Minibinder mutations against L-2,4-diaminobutyric acid acetyltransferase

Target, L-2,4-diaminobutyric acid acetyltransferase from Gammaproteobacteria: MFRHPTIQDAPKIWQLVKESGTLDLNSTYCYLILCKHFTDACLVADNNDEILAFVTGYRLPTAPHSLFIWQIAVSPQARGKGLALSMLKELLRRNADHKVTFLETTVSPSNTASRALFNSLARDLNTELVEIPGFDESLFPTGNHESEPFLRLGPFEAKNLQ

Starting minibinder, 71 residues: SRLRRRLLRQIDSNSDQLADIYGELPAEMDARLREARAIAEDGSLSDDEARARVREKFDEVVDIAREYNNQ

Computed backbone of the complex, before any changes:
């Protein structure tokens, strides 16, 4: 079920983001780059060539023990199964060989679900979640984007995850 | 208004995603999101008042999630 994406997955991920109606839709080119060059930091839930869920991200170039999570979504048909949390845990297990011991993300104040998700992950990792200032609203030129505070989890040892 | 529609989309998105995390939408979180919806639909509030009060409900949901995860 869980696997790292290939470039053939990028259009399906793009479509799932578009259908969410709430995630920022990036260019298909962005998803191609993520699937091609950052596949080790991304994961998909595949069921018979249908993408049920995905997570995209990358290891921080300046702090390679930290994994940044960019976007995560679950298809409506696959909801209620805890796929988002399971997928994050599997991604962290697969990155234990890269000595990933911290996870970072940004979550807008209005996205309570993502904040709850990362609190659940911190509990399962037996670690703390810290919120720190992130991208201020003034950095978004259209003026209609909320701030993006950083959430940071760690330190943890992912190989002990169940 | 455009703001009110945005608030309602945020509430719906949170409801769907929270149900995914927990298997079903926990009752206390559901109650807070229903209150947020009532605020977003209240035509007597200014857009700024509605935004601020909906945000308060979102913060309450996060607090509930912390307690839920620590039980």
């Amino acid at each position: 079920m869980f696997r790292h994406p290939t470039i053939q997955d990028a259009p399906k991920i793009w479509q799932l983001v578009k259908e969410s109606g709430t995630l920022d839709l990036n260019s298909t080119y962005c998803y191609l780059i993520l699937c091609k060059h950052f596949t080790d930091a991304c994961l998909v839930a595949d069921n018979n060539d249908e993408i049920l869920a995905f997570v995209t991200g990358y290891r921080l170039p300046t702090a390679p023990h930290s994994l940044f999570i960019w976007q995560i979504a679950v298809s409506p048909q696959a909801r209620g199964k805890g796929l988002a949390l399971s997928m994050l845990k599997e991604l962290l297990r697969r990155n234990a060989d890269h000595k990933v011991t911290f996870l970072e993300t940004t979550v807008s104040p209005s996205n309570t679900a993502s904040r709850a998700l990362f609190n659940s992950l911190a509990r399962d990792l037996n670690t703390e979640l810290v919120e720190i200032p992130g991208f201020d609203e003034s950095l978004f030129p259209t003026g209609n984007h909320e701030s993006e505070p950083f959430l940071r989890l760690g330190p943890f040892e992912a190989k002990n995850l169940q | 208004s455009r703001l009110r529609r945005r608030l309602l989309r945020q509430i719906d998105s949170n409801s769907d995603q929270l149900a995914d995390i927990y298997g079903e939408l926990p009752a206390e979180m559901d109650a807070r999101l229903r209150e947020a919806r009532a605020i977003a639909e209240d035509g007597s509030l200014s857009d700024d008042e509605a935004r601020a009060r909906v945000r308060e409900k979102f913060d309450e949901v996060v607090d509930i999630a912390r307690e839920y995860n620590n039980q």

The site centers on a target helix carrying T112, A113, R115, A116, L117, N119, S120 and R123, and on the loop of P109, S110 and N111 that leads into it. Around these lie the target's G21 and T22, its loop from R79 to G82, and its E131, N144 and E146. All structures and binding effects described here come from computation, and none has been measured.

The binder uses its first and third helices. On helix 1, N14 hydrogen bonds to the backbone of target S110, T112 and A113, Q17 and L18 rest against target A113, and I21 covers target A116 and L117. The binder's D16 and D20 reach the target's R79 loop. On helix 3, R55, F58, V62, A65 and N69 follow the target from P109 to R123.

Round 1 makes S13N/N69D, and the variant is predicted to bind about as well as the start. On helix 1, N13 fits more closely against target T22 than serine does. On helix 3, D69 keeps a hydrogen bond to target S120 and adds a salt bridge to R123, while binder I21 loses contact with target A116. The changes bring no net gain, and neither mutation is kept.

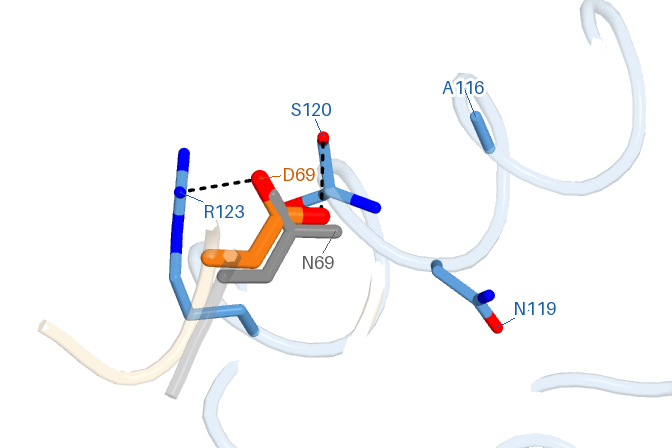
N69D beside target N119, S120 and R123, with the old side chain in gray, the new one in orange and target residues in blue. Throughout, dashed lines are the polar contacts of just the one model drawn; the discussion ignores those that don't recur across predictions.

In round 2, R55Q is computed to be favorable. The arginine on helix 3 lies against target P109 but brings its positive charge near target R115. Glutamine keeps the proline contact and hydrogen bonds to its backbone, so the gain probably comes from trading repulsion for a polar bond. Binder R6 and D20 also gain bonds to the backbone of target N144 and G82, respectively. This variant becomes the running best.

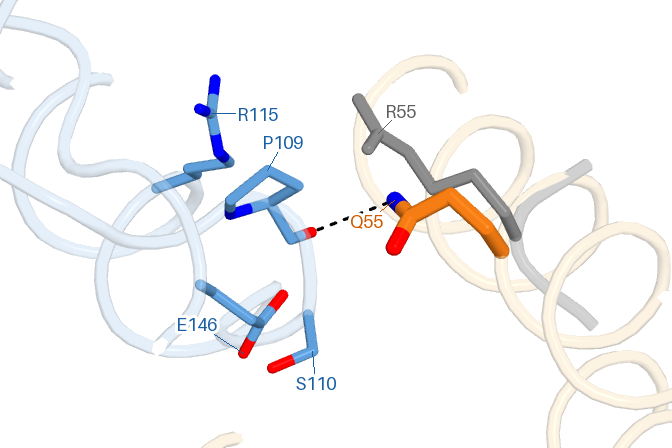
R55Q with target P109, S110, R115 and E146.

Round 3 tries N70Q, which is level with the running best by the score. Neither amide makes lasting contact with the target from this binder loop, so the extra length presumably has nothing to act on. N70 stays.

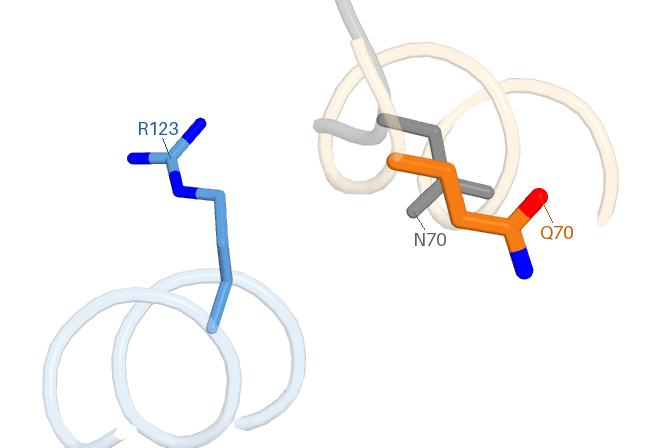
N70Q and target R123.

With Q17W/Q55I in round 4, the design is expected to be a far weaker binder. It can no longer be placed reliably on the target, so only the old contacts offer clues. Binder Q17 sits against target A113, where tryptophan may not fit, and an isoleucine side chain cannot reproduce the bond from Q55 to target P109. Either could be responsible, and both are dropped.

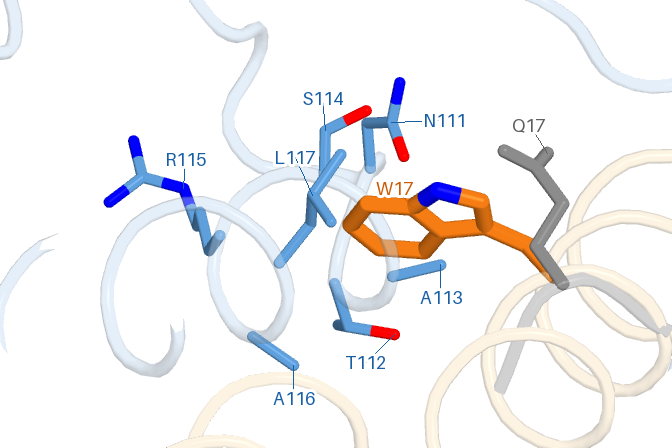
Q17W, laid onto the earlier design's pose, with target residues N111 through L117.

Round 5 introduces N14L/L18W and is predicted to bind far worse. Here too the docking is uncertain. Leucine lacks the amide through which binder N14 holds the start of the target helix, and tryptophan adds much bulk where L18 meets target A113. Lost bonds and crowding are both plausible causes. The running best is unchanged.

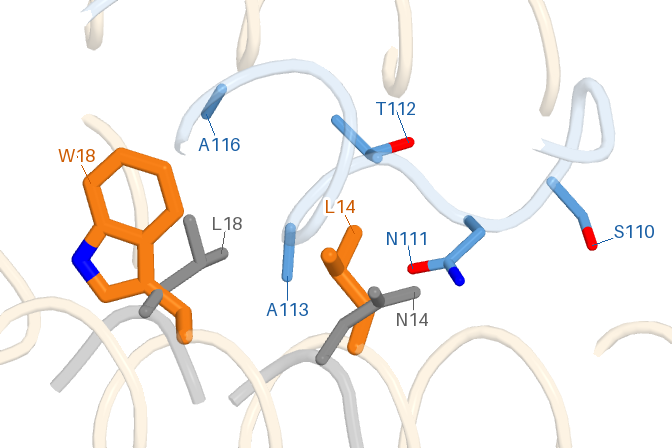
N14L/L18W with target S110, N111, T112, A113 and A116.

N69E, in round 6, is computed to be neutral. Glutamate retains the hydrogen bond to target S120 and forms a salt bridge with R123, while binder D20 loses a backbone bond to target G82. As with aspartate earlier, pairing with this arginine brings no evident benefit, perhaps because water competes well for charges at the edge of a site. The mutation is not kept.

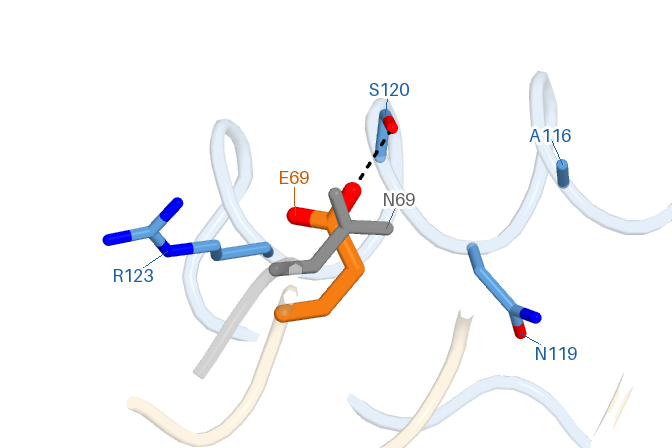
N69E near target N119, S120 and R123.

Round 7 makes A65I, which is superior by the score. Alanine on helix 3 reaches only target A116, whereas isoleucine spans T112, A116 and N119, and binder Y22 now meets A116 as well. The larger hydrophobic side chain probably fills spare room between the helices, enough to outweigh contacts lost at binder D16, D20 and N69. A65I joins R55Q in the running best.

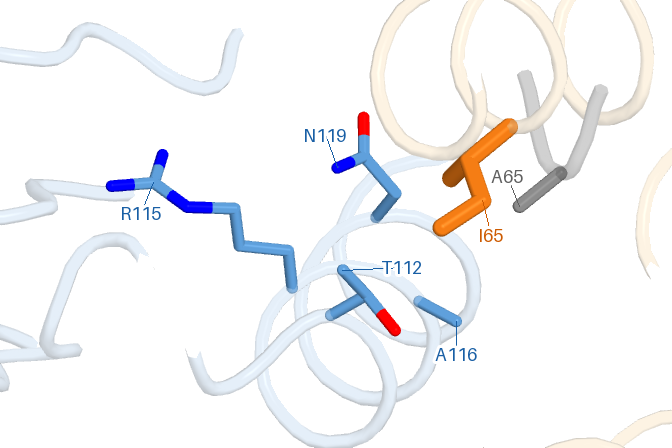
A65I among target T112, R115, A116 and N119.

In round 8, F58H/V62D is predicted to bind better. Binder H58 lies against target S110 and T112 just as phenylalanine does. D62 keeps valine's contact with target R115, adds a salt bridge to it and touches T112. Binder R66 is also no longer close to that arginine, though Q10 loses its hydrogen bond to target S110. Better charge matching is a likely explanation, but the mutations are not tested separately. Both carry forward.

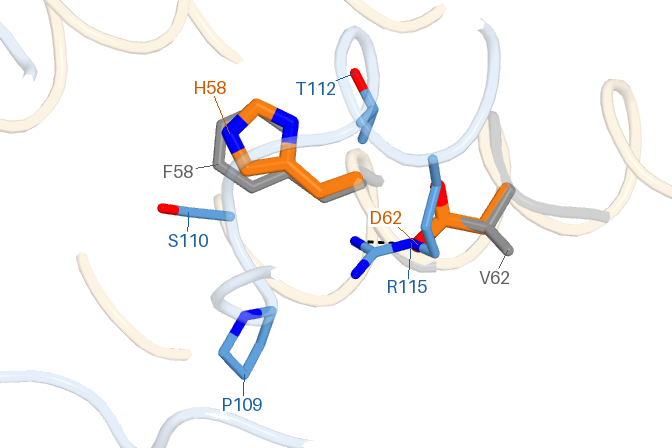
F58H/V62D with target P109, S110, T112 and R115.

Round 9 tests S13E/D20S on helix 1, and the pair is computed to be unfavorable. E13 gains contact with target T22 and a salt bridge to R79. However, D20 hydrogen bonds to the backbone of target G80, K81 and G82, and serine holds only G80. A carboxylate suits a run of backbone NH groups, so its loss may cost more than the new bridge returns. Both mutations are discarded.

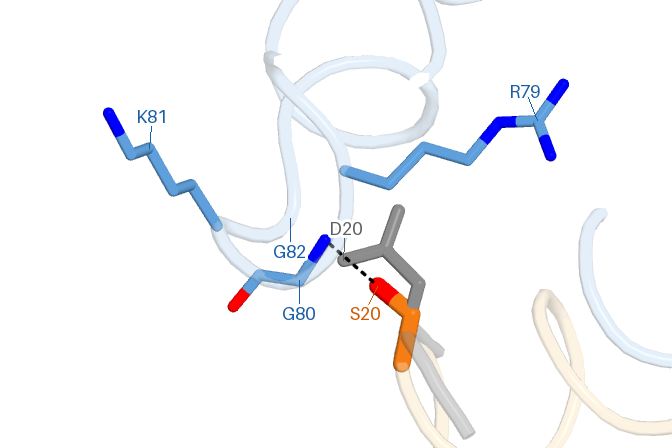
D20S at the target loop of R79, G80, K81 and G82.

The round 10 variant, D62N/N69A, is expected to be a stronger binder. N62 exchanges the salt bridge with target R115 for a hydrogen bond and also bonds to the backbone of P109. A69 still touches target N119 but gives up a hydrogen bond to it. Binder R66 gains a salt bridge to target E131, although it is near R115 again. The new polar links may account for the gain, without either mutation being singled out. Both enter the running best.

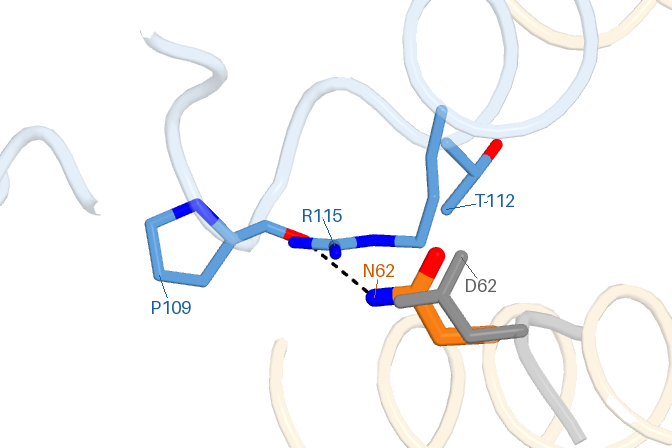
D62N with target P109, T112 and R115.

Round 11 makes R6A/I65H, which is far inferior by the score. Binder position 6 has no persistent target contact before or after, so suspicion falls on position 65. Histidine hydrogen bonds to target N119 but loses isoleucine's contact with T112. The links from binder N62 to target R115 and from binder R66 to target E131 also break. A polar ring may fit this space poorly, and the pair is rejected.

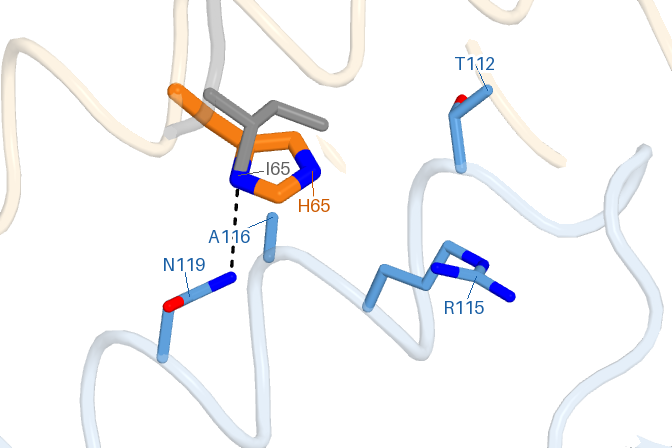
I65H among target T112, R115, A116 and N119.

D16Q in round 12 leaves predicted binding about the same. By now the aspartate on helix 1 only grazes target R79, and glutamine forms a hydrogen bond with it. That bond may simply offset the lost charge attraction. D16 is retained.

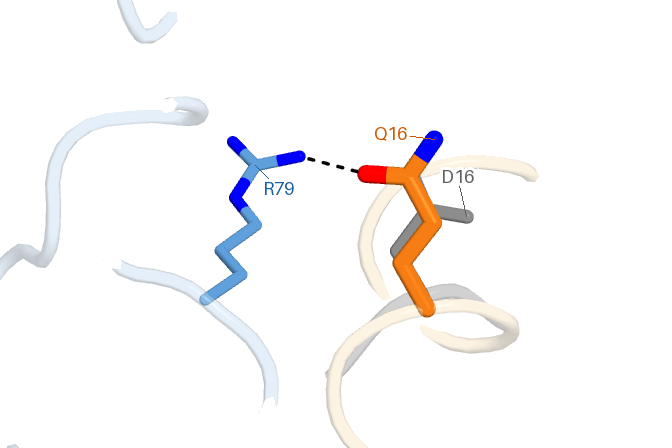
D16Q and target R79.

Round 13 restores two starting residues with Q55R/N62V and is predicted to bind worse. R55 still touches target P109 and V62 still touches target R115, but their hydrogen bonds to the P109 backbone are gone, as is the bond to R115. A new bond from binder H58 to the backbone of target S110 apparently does not compensate. Both amides stay.

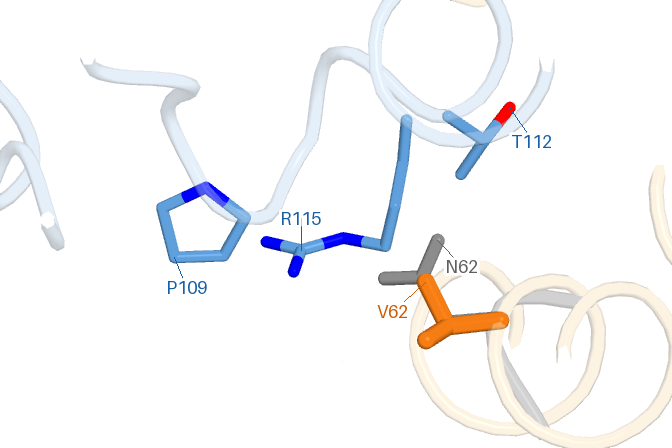
N62V with target P109, T112 and R115.

In round 14, Y22W on helix 1 is computed to be unfavorable. Both rings rest against target A116, so the contacts do not explain the difference. The running best keeps its tyrosine.

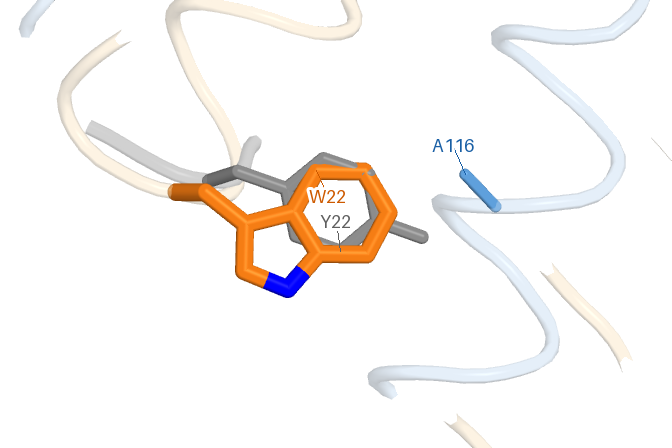
Y22W beside target A116.

Round 15 reverses a charge with R9E, and the score is essentially unchanged. Binder R9 lies against target G21 and hydrogen bonds to its backbone, whereas glutamate only brushes G21 and T22. This contact seems to contribute little, and the mutation is not adopted.

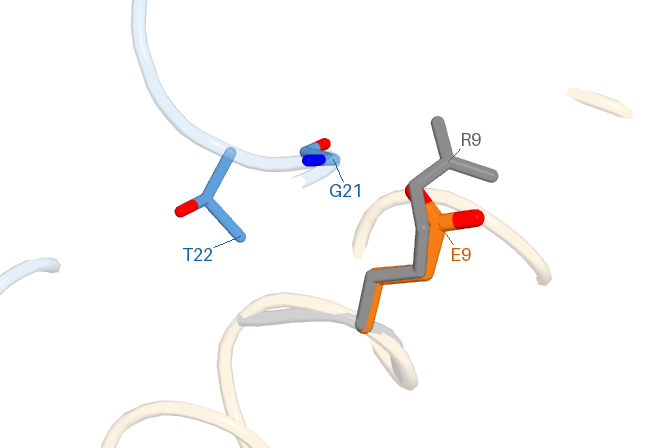
R9E with target G21 and T22.

With Y22R in round 16, the design is expected to be a weaker binder. Arginine finds no stable partner in place of tyrosine's contact with target A116. Since tryptophan keeps that contact and also fares worse, tyrosine's particular size or shape may matter. Binder Y22 stays.

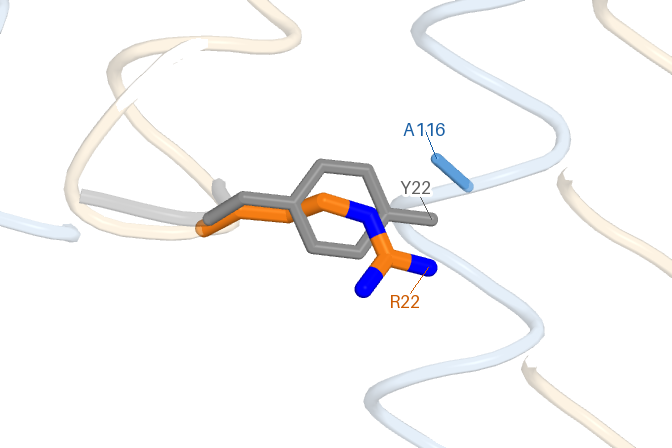
Y22R beside target A116.

Round 17 makes N14Q, which is inferior by the score. Glutamine still hydrogen bonds to target T112 and A113, but it loses the S110 backbone bond and leans on N111 instead of T112. Nearby, binder R9 releases target G21, and Q10 trades its packing against target S110 for a backbone bond. The shorter amide probably matches the spacing here better, and it is retained.

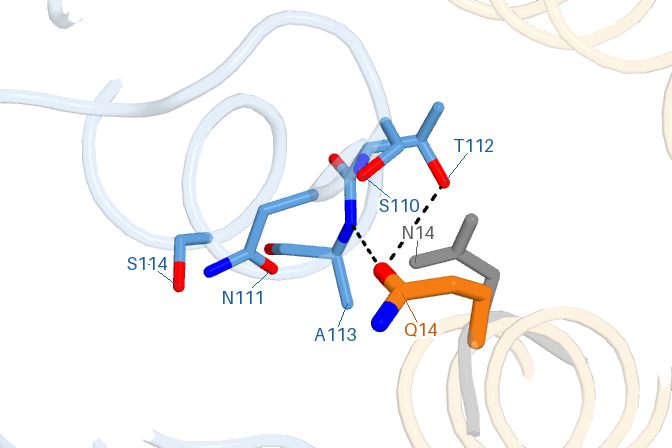
N14Q with target residues S110 through S114.

I21V, in round 18, is computed to make little difference. Valine on helix 1 covers target A116 and L117 as isoleucine does, suggesting that either branched hydrophobic residue serves. The running best keeps I21.

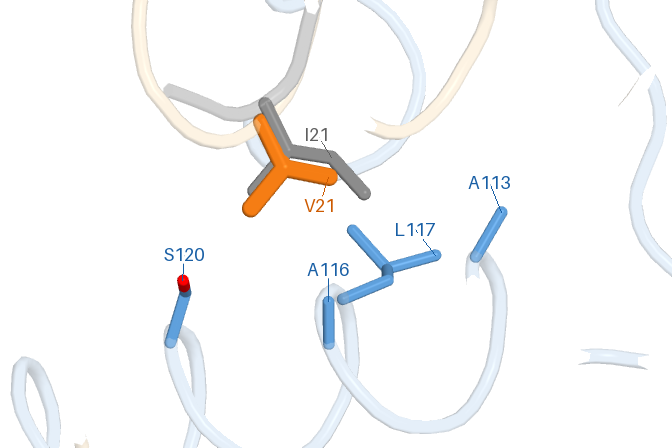
I21V with target A113, A116, L117 and S120.

Round 19 tries Q10Y/R51Y and is predicted to bind worse. On helix 1, Y10 keeps contact with target S110 and adds a bond to the T22 backbone. On helix 3, position 51 merely skims the target, at N144 before and E146 after. Binder Q55 loses its hold on target P109, which may explain the decline, though it is unclear which mutation causes this. Neither is kept.

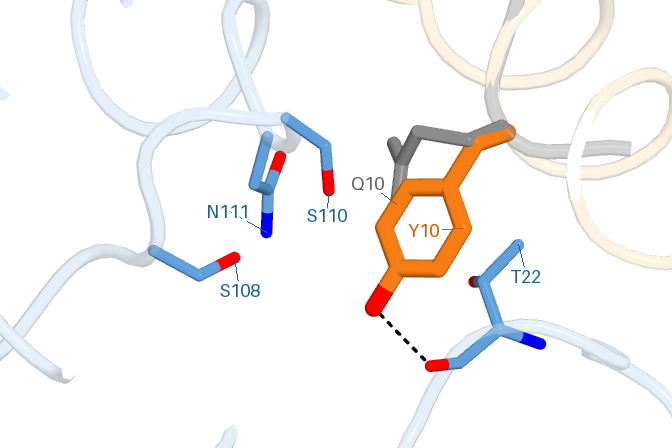
Q10Y with target T22, S108, S110 and N111.

The overall best is the round 10 design, which carries R55Q/F58H/V62N/A65I/N69A relative to the start, all on helix 3. It is predicted to bind far better than the starting design, and its interface is modelled with confidence.

Final sequence: SRLRRRLLRQIDSNSDQLADIYGELPAEMDARLREARAIAEDGSLSDDEARARVQEKHDEVNDIIREYANQ

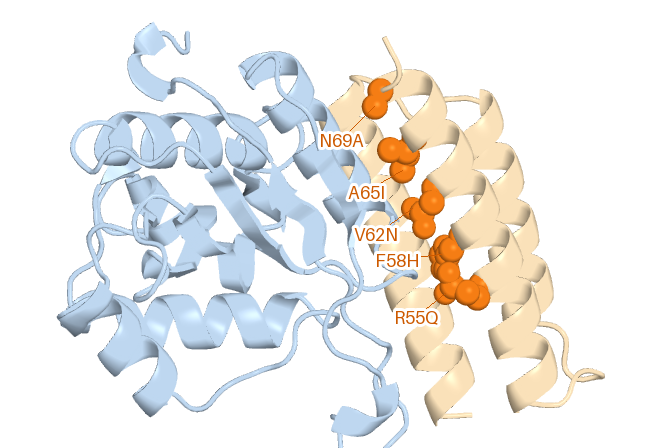
The whole final complex, with the target in pale blue, the binder in pale orange and side chains that differ from the start as orange spheres.

Against this target, the predictions favor a binder that hydrogen bonds to exposed backbone and lays hydrophobic side chains along the target helix. On binder helix 1, that means asparagine at 14 for target S110, T112 and A113, and probably aspartate at 20 for the target's G80 to G82 loop. Isoleucine or valine at 21 and tyrosine at 22 cover the area around target A116. On helix 3, the clearest preferences are glutamine at 55 for target P109 and isoleucine at 65 for target T112, A116 and N119. A polar partner for target R115 at binder position 62, especially asparagine, also appears favored, although that evidence comes from paired mutations.

The predictions argue against arginine at binder position 55, a longer amide at 14, and tryptophan or arginine at 22. Paired mutations also cast doubt on tryptophan at 17 or 18, hydrophobic replacements at 14 or 55, and histidine at 65. Extra polar contacts to target R79 or R123 show no computed advantage.